# Editing a nanobody against a ricin B lectin domain

The target was a ricin B lectin domain-containing protein from Neoptera, and the binder was a nanobody of 118 residues. All structures and changes in binding described here were computed, not measured.

Target sequence: MPYFYIQNIEIELVLDLKEAEDEGEDEVLMYPYHGGPNQLWEYKDGMIYSKHNGLVLDLNVETGNVSTHEAHGGPNQKWHFDEDGTIRSDVEDLVLDISEGRIEPGTRVIGYSKHGGPNQIFRMVTVDEE

Starting nanobody: EVQLVESGGGLVQPGGSLRLSCTASGMDISSRQVGWYRQAPGNQRELAATITSKGRIYYADSVKGRFTISRDKNTVYLQMNSLKPEDTAVYYCHLVDERGIFTGVSYWGQGTQVTVSS

Predicted structure:
């Protein structure tokens, strides 16, 4: 499968992996596209792999935060690109969500109950390989 | 086939101005995501400015207040004022071709060189 970036349809920022500075967790944020590997993903076996570090999108069921972790295939690492533009977790049908509907760069991405608002609607943009 | 053509680059003194233009052949870009990106030698490509399909504008912090992105018909412009040596880079036009409501493909132009000589 080709790499793609995941762009919110309303604000057109993209999912961006920011590595933790210290012992903390990596963060998944909304940021302007620049084409770096930390903004590129591939879909395999129901999981979304980062080109940057090879880890998968992971929903923390206790906090709702989305980060990256080593793949284990549990429901909190399984995602579906639904035809309505939501990206749905196997965990209680939570979807990727821009926290609090914020529009500024650096806003966190979380798992949240589906409501279909613009902060939960994304598109996949395929990038050309060089 | 979509092709993006940048123009307007050149050599300029610090404090000077340049206006870049980007046009697309074979596609109407008046309502699409378009933007300007730049890459200095040895660096990763970075955003300069972008216009979303809904007209929202984003600027890199390093260019806010000095650069202005605009669109007129099928041309996107980057007005660059108060240029600094660190603005020296190849400037690329970027376009997203929306293939479905939830899918798209991105395209890059060939680039135009901007050199701010101290």
């Amino acid at each position: 499968m080709p790499y793609f970036y995941i762009q919110n349809i309303e604000i057109e920022l993209v999912l961006d992996l920011k590595e933790a500075e210290d012992e903390g967790e990596d963060e998944v944020l909304m940021y302007p596209y620049h084409g770096g590997p930390n903004q590129l993903w591939e879909y395999k076996d129901g999981m979304i792999y980062s080109k940057h570090n090879g880890l998968v999108l992971d929903l923390n069921v206790e906090t709702g935060n989305v980060s990256t972790h080593e793949a284990h295939g549990g429901p909190n690492q399984k995602w579906h690109f639904d035809e309505d533009g939501t990206i749905r977790s196997d965990v209680e049908d939570l979807v990727l969500d821009i926290s609090e509907g914020r529009i500024e760069p650096g806003t966190r991405v979380i798992g949240y109950s589906k409501h279909g608002g613009p902060n939960q609607i994304f598109r996949m943009v395929t990038v050309d390989e060089e | 086939e979509v092709q993006l053509v940048e123009s307007g680059g050149g050599l300029v003194q610090p404090g000077g101005s340049l206006r870049l233009s980007c046009t697309a052949s074979g596609m109407d870009i008046s309502s699409r995501q378009v933007g300007w990106y730049r890459q200095a030698p040895g660096n990763q490509r970075e955003l300069a400015a972008t216009i979303t399909s809904k007209g929202r504008i984003y600027y890199a912090d390093s260019v806010k207040g000095r650069f202005t992105i605009s669109r007129d018909k099928n041309t996107v412009y980057l007005q660059m004022n108060s240029l600094k040596p660190e603005d020296t880079a190849v400037y690329y036009c970027h376009l997203v071709d929306e293939r479905g409501i939830f899918t798209g493909v991105s395209y890059w132009g060939q680039g135009t060189q901007v050199t701010v000589s101290s």

Numbering runs sequentially along each chain rather than by an antibody scheme. In the starting model, CDR3 lay alongside a target strand, with its Phe102, Gly104 and Ser106 making backbone hydrogen bonds to target Met124 and Thr126. Nearby, binder Glu98 formed a salt bridge with target Arg123. CDR2 met the target loop around Glu10 and Glu12, Gln33 of CDR1 hydrogen-bonded to target Gln7, and framework Tyr37 rested against target Tyr33 and His34.

Each candidate was made from, and compared with, the best design so far, called the reference.

## 1. S106N

In silico, the affinity of the S106N candidate was on par with the reference. Serine had paired its backbone with target Thr126, whereas asparagine hydrogen-bonded to target Tyr5 and Tyr33 and leaned on Tyr5. The exchange was apparently an even one, and the edit was not kept.

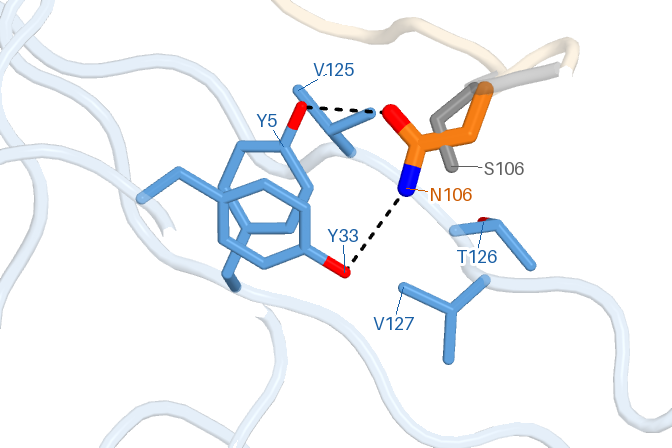
S106N, with the old side chain in gray, the new one in orange, and target residues including Tyr5, Tyr33 and Thr126 in blue. The close-ups each come from a single predicted structure, whose polar contacts are dashed; the description keeps to bonds found in a majority of the models.

## 2. G104W

The G104W candidate was expected to show far weaker binding than the reference. Glycine had made backbone hydrogen bonds to target Met124 and Thr126, and with tryptophan there the nanobody could not be placed reliably. A bulky side chain may have kept the two backbones apart. Glycine stayed.

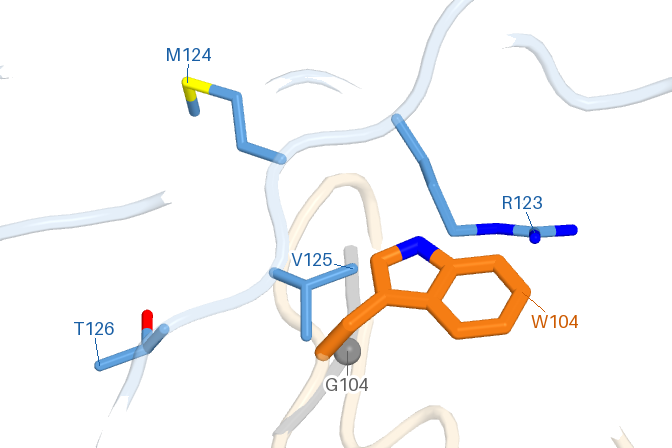
G104W laid onto the earlier design's pose, beside target Arg123 through Thr126.

## 3. T103R

With T103R, recognition of the target was predicted to continue essentially unaltered. Threonine had only grazed target Arg123 and Met124. Arginine lay against Met124 but found no salt bridge for its charge, and it was not adopted.

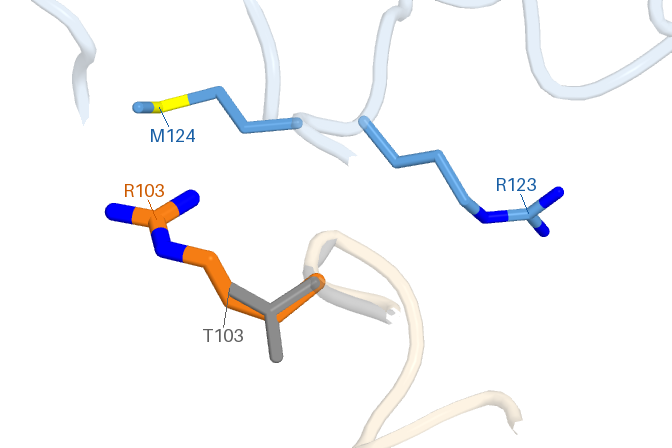
T103R with target Arg123 and Met124.

## 4. Y58W, G104I and S106L

The candidate carrying Y58W, G104I and S106L was computed to bind far less strongly than the reference. Binder Tyr58 had hydrogen-bonded to the backbone of target Ile11 and touched Leu13 and Pro105, while the other two positions had paired with the target strand. No trustworthy complex emerged, and all three edits were dropped. Losing the glycine was a plausible cause, though the effects could not be separated.

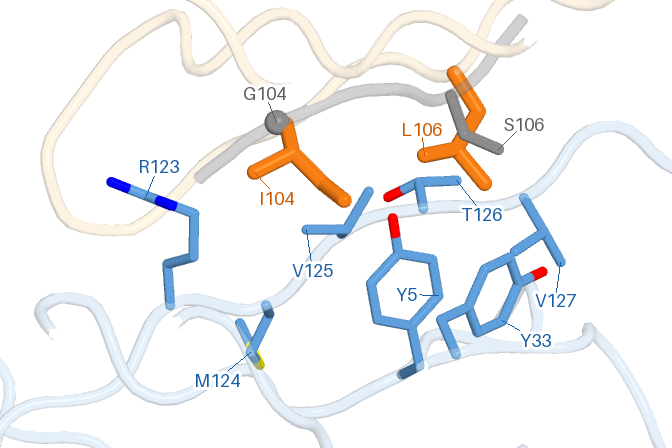
G104I and S106L laid onto the earlier design's pose, near target Tyr5, Tyr33, Met124 and Thr126.

## 5. T52Y, F102E and G104N

Following T52Y, F102E and G104N, the nanobody was predicted to bind far more weakly. Binder Thr52 had touched target Glu12, and binder Phe102 had nestled among target Glu83, Asp84, Gly85, Ile121 and Arg123. The new pose was too uncertain to interpret. A carboxylate beside two acidic residues could have been costly, as could replacing the glycine, and the reference stood.

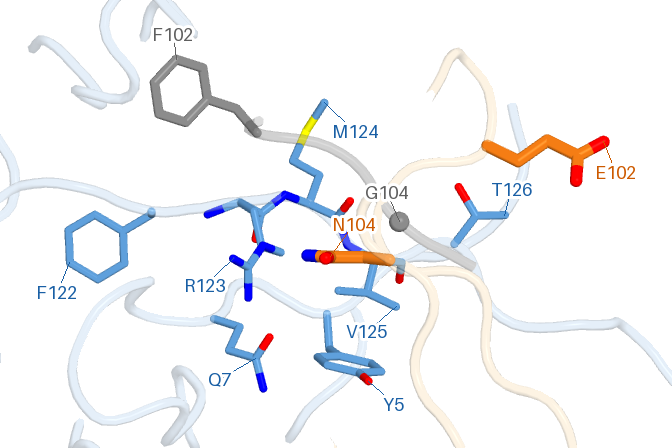
F102E and G104N laid onto the earlier design's pose, with target Tyr5, Gln7 and Phe122 through Thr126.

## 6. T52D, T103I and G104S

With T52D, T103I and G104S, computed affinity declined sharply relative to the reference. Again there was no dependable pose, and nothing was kept. Even serine may have been too large where glycine had met the target strand, but aspartate could also have repelled target Glu12, and the isoleucine's effect was unknown.

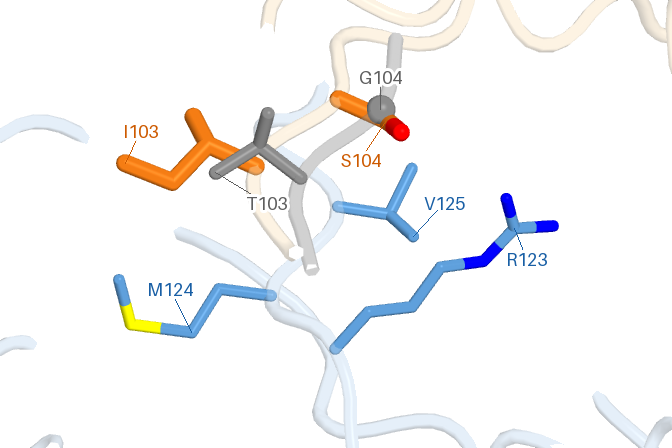
G104S and T103I beside target Arg123, Met124 and Val125.

## 7. R56Y, H94F and E98Q

The candidate with R56Y, H94F and E98Q was expected to show weaker binding than the reference. Binder position 56 remained peripheral, and phenylalanine at 94 sat against target Tyr33 as histidine had. Neutral Gln98, however, gave up the salt bridge to target Arg123, and binder Tyr58 lost contact with target Leu13 and Pro105. Either loss might have contributed, and the edits were discarded.

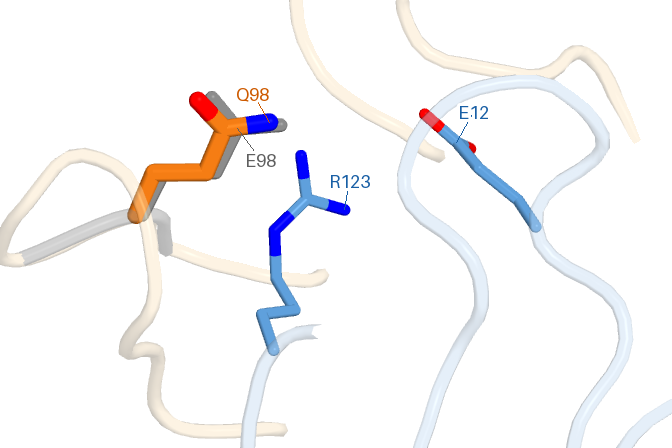
E98Q with target Glu12 and Arg123.

## 8. S53W, Y58L and T103W

With S53W, Y58L and T103W, recognition of the target was predicted to improve, and this candidate became the reference. Trp53 traded serine's hydrogen bonds to target Glu12 for packing against target Ile9 and Arg123. Leu58 gave up the tyrosine's contacts and settled against Glu12. Trp103 reached target Phe81 and Met124, an aromatic and a flexible nonpolar side chain well suited to an indole ring.

The contacts shifted elsewhere too. Binder Gln44 gained a hydrogen bond to target His34, while binder Tyr37 lost its bond to the backbone of target Tyr33. Added nonpolar packing probably helped, but no single edit could be credited.

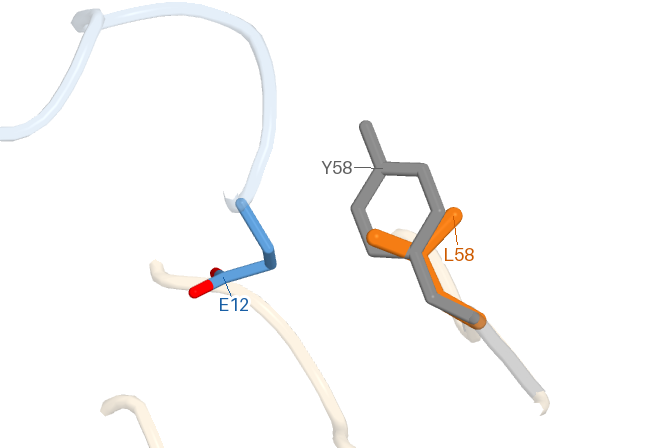
Y58L beside target Glu12, with the old binder laid onto the new pose.

## 9. S106V

The S106V candidate was modelled as binding far less strongly than the reference. Serine now paired its backbone with target Thr126 and Asp128, and valine left no reliable pose. Valine usually suits strands, so the cause was unclear, though a branched, nonpolar side chain may have fitted this spot poorly. The edit was dropped.

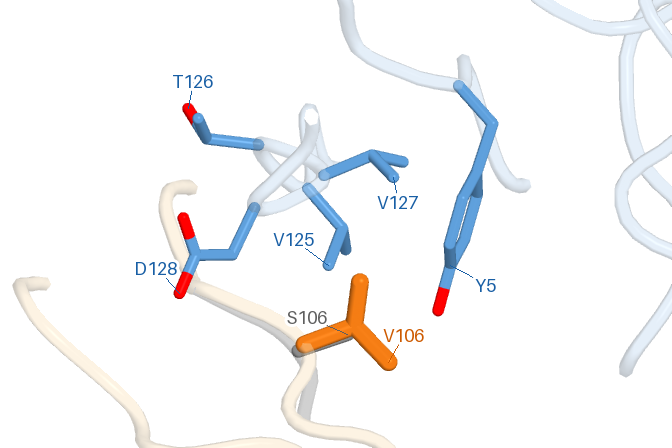
S106V with target Tyr5 and Val125 through Asp128.

## 10. Q33E

Following Q33E, the nanobody was predicted to bind more strongly. In the reference, binder Gln33 had hydrogen-bonded to target Glu12 and Arg123. Glutamate, similar in shape but charged, formed a salt bridge with Arg123, which presumably outweighed its closeness to the acidic Glu12. The edit was carried forward.

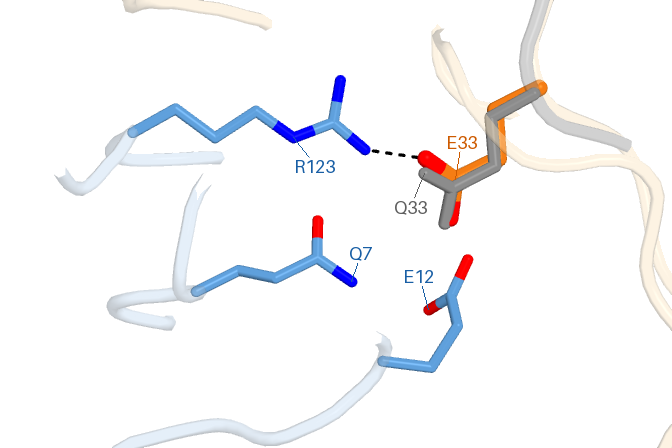
Q33E with target Gln7, Glu12 and Arg123.

## 11. S106E

In silico, the affinity of the S106E candidate improved greatly over the reference. Glutamate kept the backbone pairing with target Thr126 and lost that with Asp128, while adding a hydrogen bond to target Tyr33 and packing against target Val127.

Asparagine had also reached Tyr33, in an earlier background, but without holding Thr126. The longer glutamate may have allowed both at once, with a polar tip that valine lacked. This candidate became the reference.

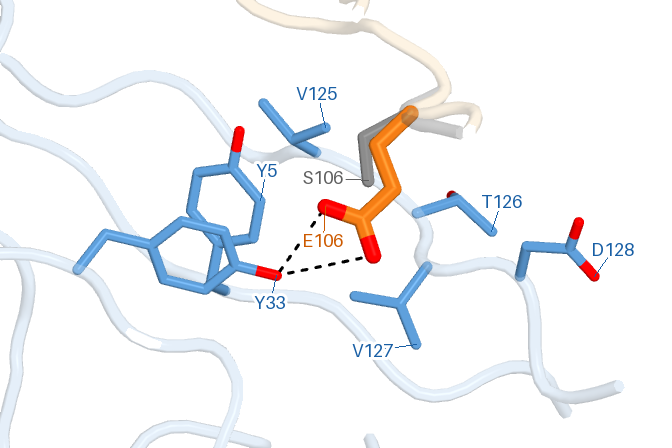
S106E among target Tyr5, Tyr33 and Val125 through Asp128.

## 12. R56N

The R56N candidate was expected to show binding on par with the reference. Arginine had merely brushed target Glu12, and asparagine made no lasting contact, so little seemed to be at stake. Arginine stayed.

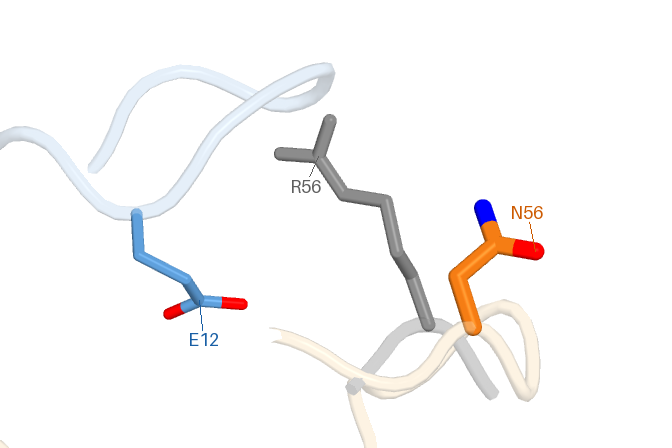
R56N with target Glu12.

## 13. R56V, E98P and F102K

With R56V, E98P and F102K, recognition was predicted to deteriorate. Binder positions 56 and 98, by now only marginally in contact, no longer touched the target consistently. Lys102 kept the backbone bond to target Met124 and formed a salt bridge with target Glu83, but shifted toward Phe81 and Asp82, abandoning the ring's contacts with Ile9, Asp84, Gly85, Ile121 and Arg123.

The charge pair may not have repaid the lost packing, although proline could also have strained CDR3. None of the edits was kept.

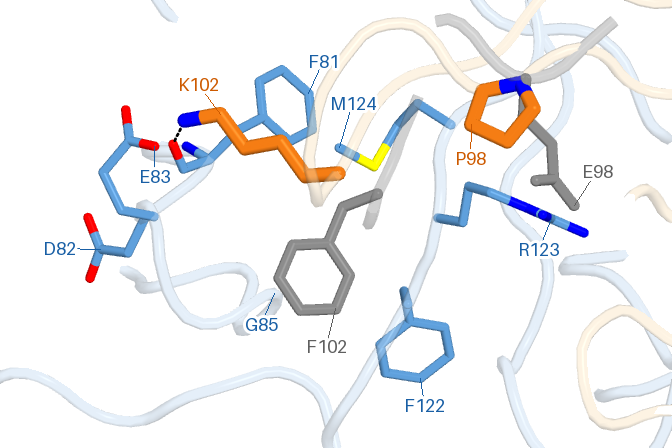
F102K and E98P with target residues including Phe81, Glu83, Arg123 and Met124.

## 14. F102Y

The F102Y candidate was computed to bind about as strongly as the reference. Tyrosine preserved the phenylalanine's contacts and added a hydrogen bond to the backbone of target Asp84. That bond perhaps only repaid the cost of taking the hydroxyl out of water, and phenylalanine remained.

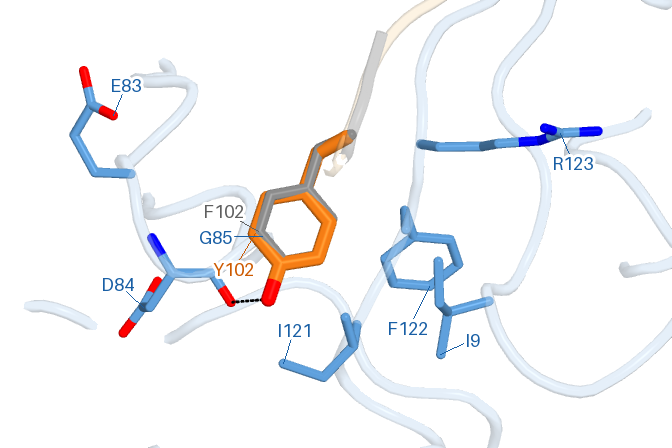
F102Y among target residues including Ile9, Asp84, Ile121 and Arg123.

## 15. W53S

Following W53S, the nanobody was predicted to bind about as strongly as before. Tryptophan had hydrogen-bonded to the backbone of target Ile9 and lain against Ile9 and Arg123, whereas serine made no persistent contact. The salt bridge from binder Lys54 to target Glu10 also disappeared.

The contacts did not explain why so little changed. The result hinted that the eighth candidate's gain owed more to Y58L, T103W or both, although the background had since changed. Tryptophan was retained.

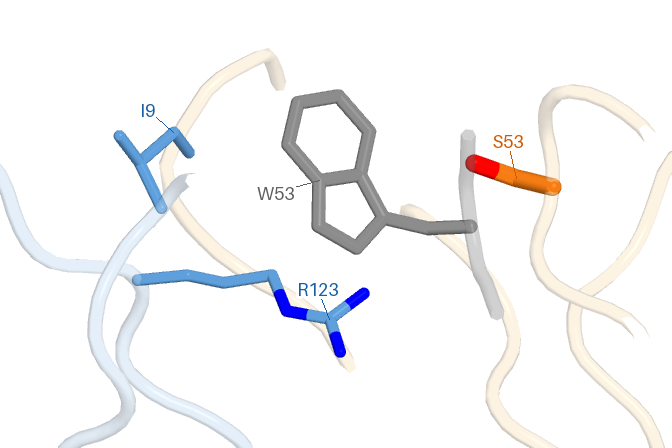
W53S with target Ile9 and Arg123.

## The final design and what the target favors

The best design was the eleventh candidate, carrying Q33E, S53W, Y58L, T103W and S106E. It was predicted to bind far better than the start, with a confidently modelled interface.

Final nanobody: EVQLVESGGGLVQPGGSLRLSCTASGMDISSREVGWYRQAPGNQRELAATITWKGRILYADSVKGRFTISRDKNTVYLQMNSLKPEDTAVYYCHLVDERGIFWGVEYWGQGTQVTVSS

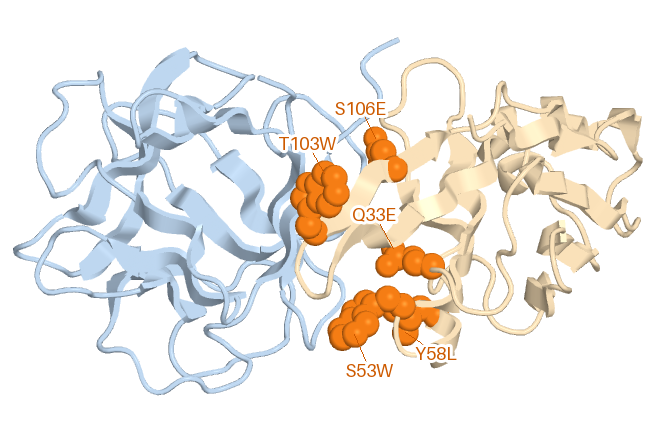
The final complex, with the target in pale blue, the binder in pale orange, and side chains that differ from the start as orange spheres.

The predictions favored a CDR3 paired through its backbone with target Met124 and Thr126. Along that stretch of the binder, they favored phenylalanine or tyrosine at 102, glycine at 104, and a glutamate at 106 able to reach target Tyr33. In CDR1, they favored glutamate at 33, opposite target Arg123. Binder Trp103 and Leu58 supplied nonpolar packing, though their benefit was seen only in combination, while positions 53 and 56 tolerated smaller side chains.

The predictions argued against valine at 106 and against replacing Gly104, although only tryptophan was tested there alone. With less certainty, because other edits came alongside, they also disfavored a charged residue in place of the aromatic ring at 102.